# A helical minibinder against a DUF5678 domain-containing protein

The starting design was a 91-residue minibinder that rested its first two helices against a DUF5678 domain-containing protein from a candidate division TA06 bacterium. All structures and binding outcomes here are predictions, with no experimental measurements behind them.

Target sequence: MAKPTTTKIPGALLDELTAASIDDPKWLAENYSALVRRYPDQFVAVFNKKVVGSHRDISELMRLVDRRLPRVSKLVSTEYLTSKKATVIL

Starting design: SERFQRILYEAYREAVEIAKKILGPFRVLFIRAVLRDKILELVSEYREGKVRSAEEGVRLLREFARNYIKEEAEKFLEEIRALLGGEELFS

This is the structural model for those sequences.
Amino acid sequence: MAKPTTTKIPGALLDELTAASIDDPKWLAENYSALVRRYPDQFVAVFNKKVVGSHRDISELMRLVDRRLPRVSKLVSTEYLTSKKATVIL
Amino acid sequence: SERFQRILYEAYREAVEIAKKILGPFRVLFIRAVLRDKILELVSEYREGKVRSAEEGVRLLREFARNYIKEEAEKFLEEIRALLGGEELFS
Repeated sequence: MAKPTTTKIPGALLDELTAASIDDPKWLAENYSALVRRYPDQFVAVFNKKVVGSHRDISELMRLVDRRLPRVSKLVSTEYLTSKKATVIL
Repeated sequence: SERFQRILYEAYREAVEIAKKILGPFRVLFIRAVLRDKILELVSEYREGKVRSAEEGVRLLREFARNYIKEEAEKFLEEIRALLGGEELFS
């Protein structure tokens, strides 16, 4: 955890949490169709509006993400990219 | 196993949306990670034969998510009570 002894949340930490909690899910939803074309029938992990991993198996994806982004791996947005229309409509 | 994971992920999506509505996006950030870890556990248990079907996996995930989200909401309500000066106004 960053510096709990400060009296304020550092601006960089707040930006990072905002990106992970708000921006990345929004970006993923806005770009879902484009991502399905590139990574059909796969899980993807997104951080800072970028795909940081993809895999057909969620466990393998998270191993890859843990390796690539060890400090922030739990902050990634993950989603299954289905080429089948019915599962996307929700 | 791919179908199992896909079906669990649909239930995950539903649970996250419920949590967002109750608790807002910042609190749900950690709930997302916790529920994803539960999916990894259920996938492992499915591969070991301890979870026998997608339907069982979904029931287990939904039960876990409901309980976890309920606990987080109760913590939030206690924070609100403390902010508003306690429970004198509620019976």

Binder helix 1 laid Gln5, Arg6, Tyr9 and Arg13 along the target's strand residues Phe43 and Thr78 to Tyr80. Helix 2 set Leu29 and Leu40 against target helices, while its Arg32 and Arg36 hydrogen-bonded to target backbone. Salt bridges completed the interface. Each candidate carried one binder mutation, made on the best design so far, called the working design.

## 1. Leucine 60 to lysine

Changing leucine 60 to lysine left predicted binding about the same, and leucine stayed. Neither side chain made steady contact with the target from this site on helix 3.

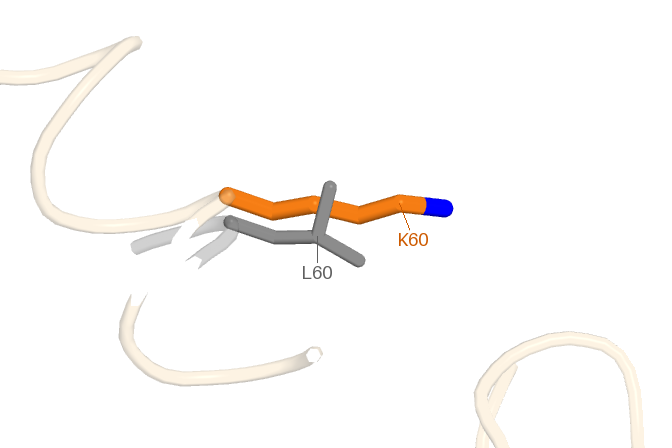
Leucine 60 (old, gray) to lysine (new, orange), with no target residue (otherwise blue) near enough to draw. Only one of the repeated predictions is pictured each time, with dashes for its possible hydrogen bonds; a bond that most other predictions lack is treated as absent in the text.

## 2. Alanine 82 to glycine

Mutating alanine 82 to glycine was predicted to improve binding, and this candidate became the working design. The helix 3 position engaged the target neither before nor after, so contacts did not explain the gain.

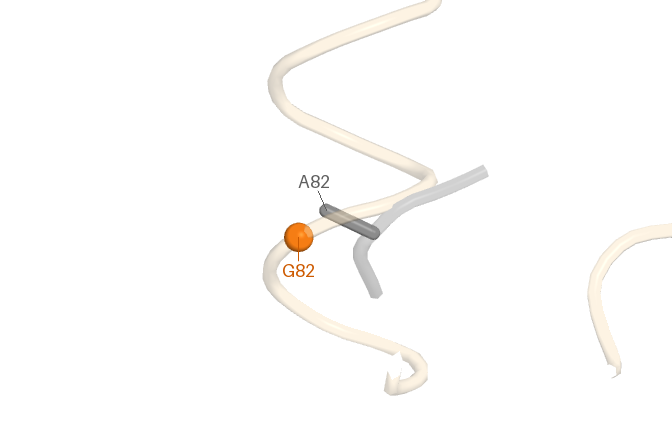
Alanine 82 to glycine, with no target residue nearby.

## 3. Arginine 32 to glutamine

With arginine 32 changed to glutamine, the modelled interface deteriorated, and the mutation was dropped. From helix 2, arginine had hydrogen-bonded to target Ser77 and the backbone of Ala20, Leu75 and Val76. Glutamine held none of these, probably because its shorter side chain could not span them.

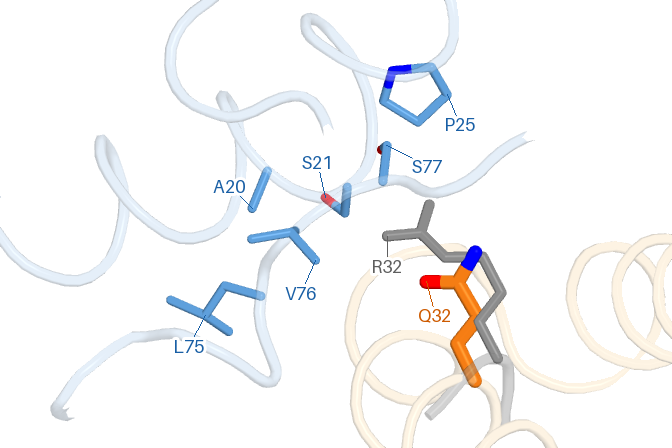
Arginine 32 to glutamine, beside target Ala20, Leu75, Val76 and Ser77.

## 4. Arginine 13 to asparagine

Arginine 13 to asparagine was expected neither to help nor to hurt, and was not kept. On helix 1, packing and a salt bridge with target Glu79 gave way to a hydrogen bond, which may have compensated. Binder Arg32 also lost its bond to the backbone of target Leu75.

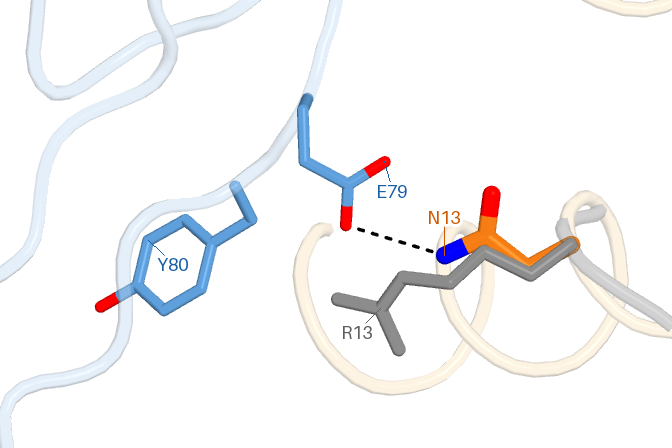
Arginine 13 to asparagine, beside target Glu79 and Tyr80.

## 5. Valine 28 to threonine

The modelled interface improved on changing valine 28 to threonine, which was carried forward. Neither residue steadily touched the target, but neighbours on helix 2 shifted: Arg32 gained packing against target Pro25, while binder Pro25, Phe26 and Leu29 lost theirs against target Ile22, Thr18 and Ala20, respectively. Binder Glu2 also settled against target Arg56. The benefit was presumably indirect.

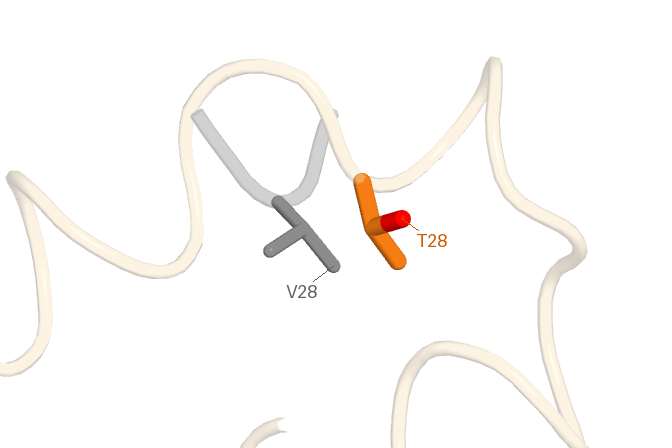
Valine 28 to threonine, with no target residue nearby.

## 6. Arginine 6 to leucine

Arginine 6 to leucine was predicted to impair binding greatly and was discarded. Leucine preserved this helix 1 position's contact with target Tyr80 and added Phe43, and binder Tyr9 gained hydrogen bonds to target backbone. However, binder Glu2, Tyr9 and Arg13 lost packing against target Arg56, Ile58 and Glu79, respectively. The new hydrophobic contact may have unsettled the helix.

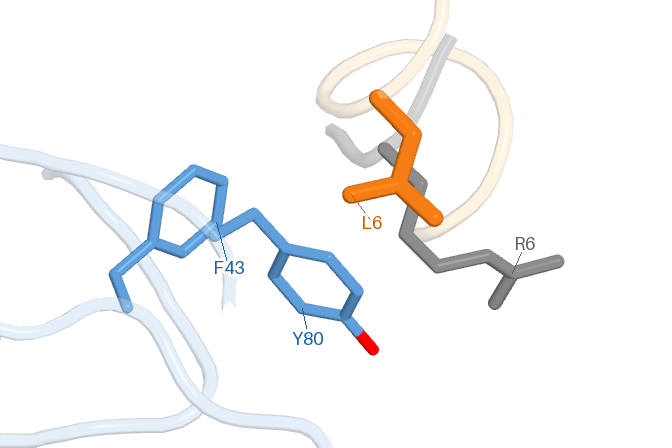
Arginine 6 to leucine, beside target Phe43 and Tyr80.

## 7. Isoleucine 39 to valine

Shortening isoleucine 39 to valine was expected to hurt, so isoleucine remained. It had grazed target Ile58 from helix 2, and valine lost that touch. Binder Tyr9 also left Ile58, though it gained a backbone hydrogen bond, and binder Glu2 and Arg32 lost packing. Isoleucine may have supported the surrounding interface.

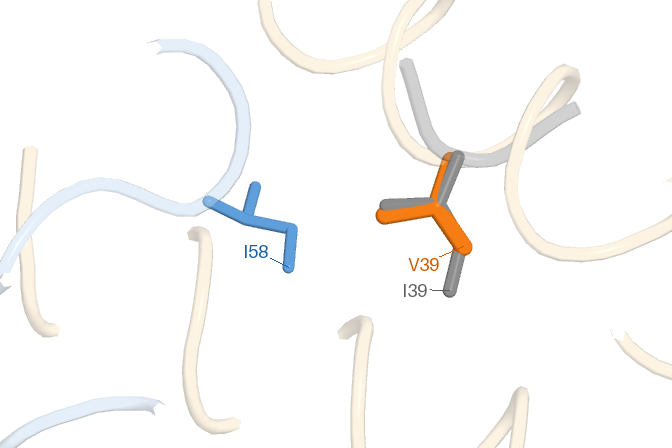
Isoleucine 39 to valine, beside target Ile58.

## 8. Leucine 89 to methionine

Leucine 89 to methionine made little difference to predicted binding and was not adopted. It exchanged similar hydrophobic residues in a loop, neither in lasting contact with the target.

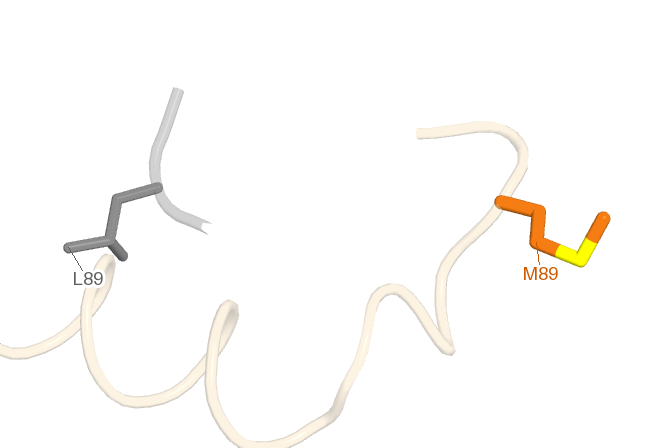
Leucine 89 to methionine, with the old binder overlaid on the new pose and no target residue nearby.

## 9. Leucine 40 to phenylalanine

The candidate changing leucine 40 to phenylalanine was predicted to bind far worse and was set aside. Leucine, on helix 2, had nestled against target Ile58, Ser59 and Met62. A rigid ring may not have fitted there, but the new complex could not be modelled reliably, leaving its contacts uncertain.

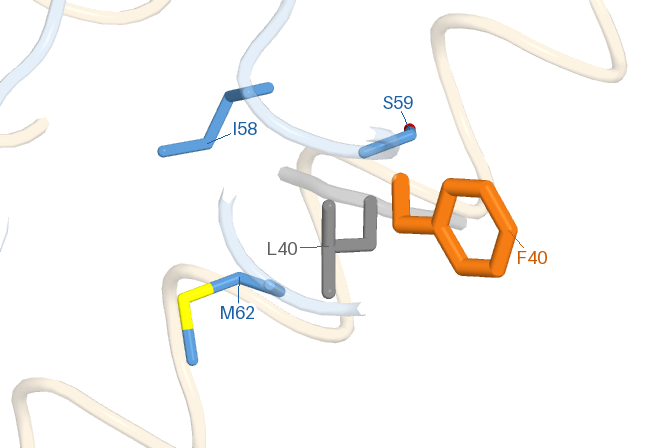
Leucine 40 to phenylalanine, beside target Ile58, Ser59 and Met62.

## 10. Glutamate 2 to proline

Glutamate 2 to proline was predicted to impair binding and was not retained. At the start of helix 1, glutamate had lain against target Arg56 and formed a salt bridge. Uncharged proline did neither, which plausibly explained the loss.

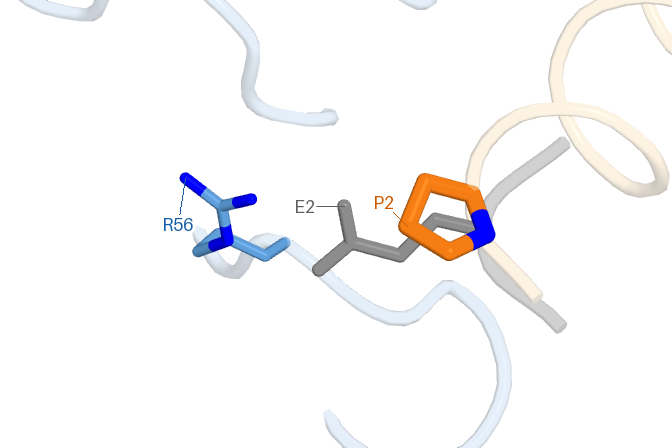
Glutamate 2 to proline, beside target Arg56.

## 11. Arginine 47 to valine

On changing arginine 47 to valine, the modelled interface deteriorated sharply, and arginine stayed. Short, neutral valine could not replace the salt bridge from helix 2 to target Asp57, although this comparison alone did not establish the cause of the decline.

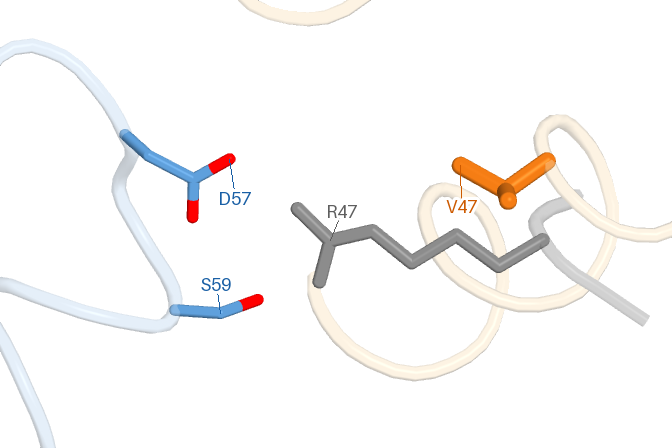
Arginine 47 to valine, beside target Asp57 and Ser59.

## 12. Leucine 8 to alanine

Trimming leucine 8 to alanine was expected to help, and the mutation joined the working design. Neither residue held a target contact from helix 1. Binder Glu2 lost its packing against target Arg56, which offered no evident explanation.

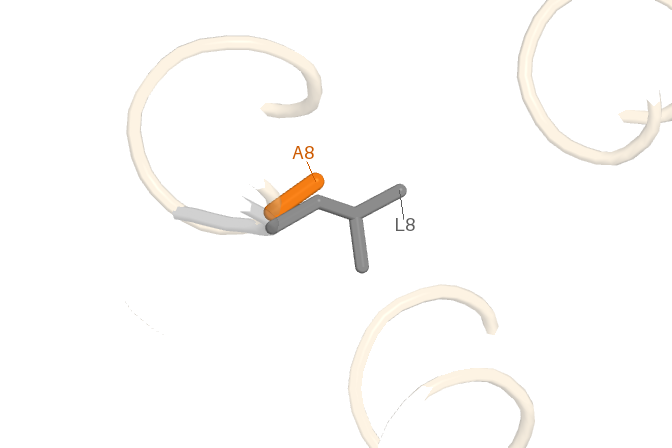
Leucine 8 to alanine, with no target residue nearby.

## 13. Arginine 32 to tyrosine

With arginine 32 mutated to tyrosine, the candidate was predicted to bind much worse and was rejected. In this working design, arginine hydrogen-bonded to the backbone of target Ala20; tyrosine instead leaned on target Ser21 and Pro25. Together with the glutamine result, this suggested a preference for arginine's long, flexible hydrogen-bond donor.

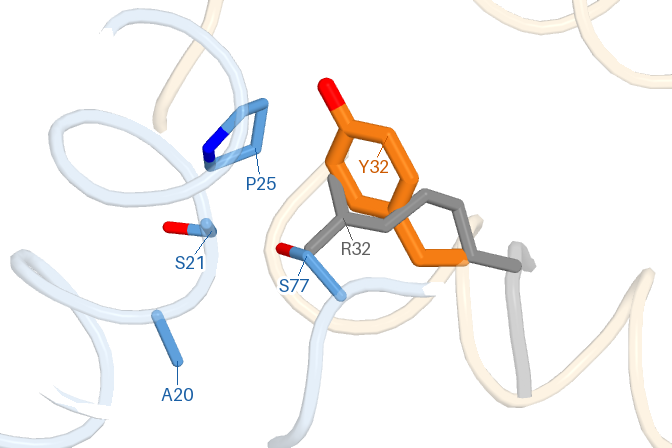
Arginine 32 to tyrosine, beside target Ala20, Ser21, Pro25 and Ser77.

## 14. Arginine 47 to valine

Tried again with binder Ala8 present, arginine 47 to valine left the modelled interface about as good as before and was not kept. The salt bridge to target Asp57 disappeared again, so its loss could not alone explain the earlier decline. The changed background or variation between predictions might have accounted for the difference.

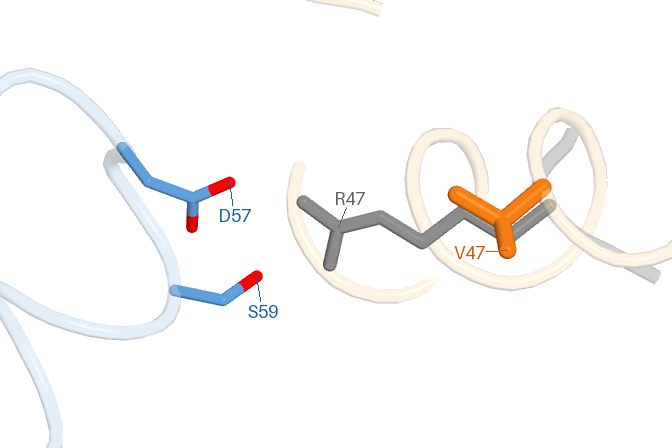
Arginine 47 to valine, with target Asp57 and Ser59.

## 15. Arginine 36 to alanine

Arginine 36 to alanine was expected to hurt severely and was dropped. From helix 2, arginine had packed against target Met62 and Thr78 and hydrogen-bonded to Thr78 and the backbone of Lys74 and Val76. Alanine merely rested against Lys74. New contacts from binder Tyr9 apparently could not replace that polar network.

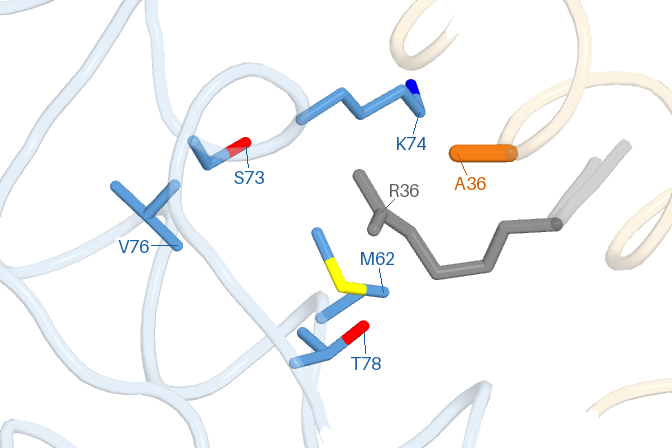
Arginine 36 to alanine, beside target Met62, Lys74, Val76 and Thr78.

## 16. Leucine 40 to tryptophan

Enlarging leucine 40 to tryptophan was predicted to impair binding greatly, so leucine remained. Tryptophan still met target Ser59 and Met62 but exchanged Ile58 for Arg63. Binder Gln5 lost its hydrogen bond to target Asp57 and its packing against Ile58, and binder Arg6 approached the like-charged target Lys84. As with phenylalanine, aromatic bulk seemed a poor fit.

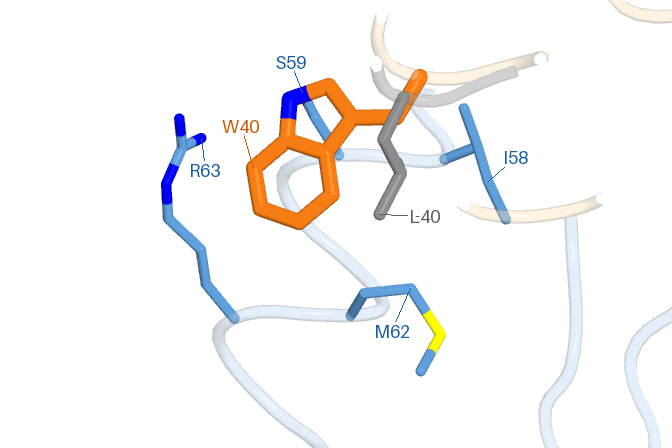
Leucine 40 to tryptophan, beside target Ile58, Ser59, Met62 and Arg63.

## 17. Tyrosine 9 to threonine

The modelled interface deteriorated steeply on changing tyrosine 9 to threonine, and the working design stood. From helix 1, tyrosine had covered target Phe43, Ile58, Thr78 and Glu79 and hydrogen-bonded to Thr78. Threonine only brushed Phe43, Glu79 and Tyr80, suggesting that a hydroxyl was insufficient without the ring's reach and surface.

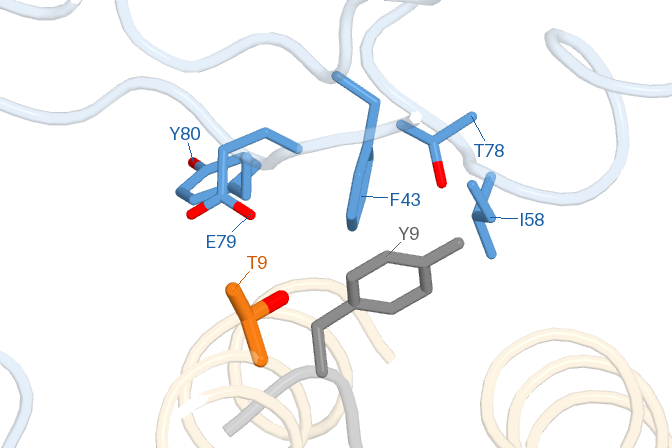
Tyrosine 9 to threonine, beside target Phe43, Ile58, Thr78, Glu79 and Tyr80.

## The final design and what the target favors

The best design combined alanine 82 to glycine, valine 28 to threonine and leucine 8 to alanine. It was predicted to bind far better than the start, with a confidently modelled interface.

Final design: SERFQRIAYEAYREAVEIAKKILGPFRTLFIRAVLRDKILELVSEYREGKVRSAEEGVRLLREFARNYIKEEAEKFLEEIRGLLGGEELFS

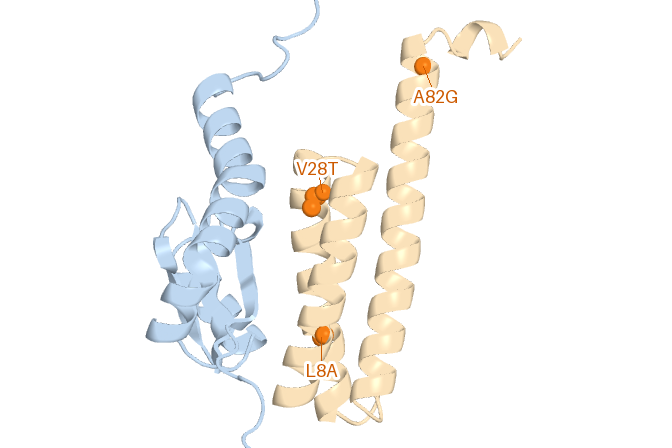
The final complex, with the target pale blue, the binder pale orange and side chains that differ from the start as orange spheres.

The predictions favored a binder anchored by a large aromatic Tyr9 over target Phe43, Ile58 and Thr78, an aliphatic Leu40 against target Ile58, Ser59 and Met62, and arginines at 32 and 36 donating hydrogen bonds to target backbone. They also favored keeping binder Arg6 beside target Tyr80, an acidic Glu2 opposite target Arg56, and isoleucine at 39. Position 13 tolerated a neutral hydrogen-bonding residue, while the evidence for Arg47 was mixed.

The changes to avoid, by these predictions, were shortening binder Tyr9, Arg32 or Arg36, placing aromatic rings at 32 or 40, and putting leucine at 6. Every gain came from leaving the contact residues in place and using a smaller or more polar residue at a position without steady target contact.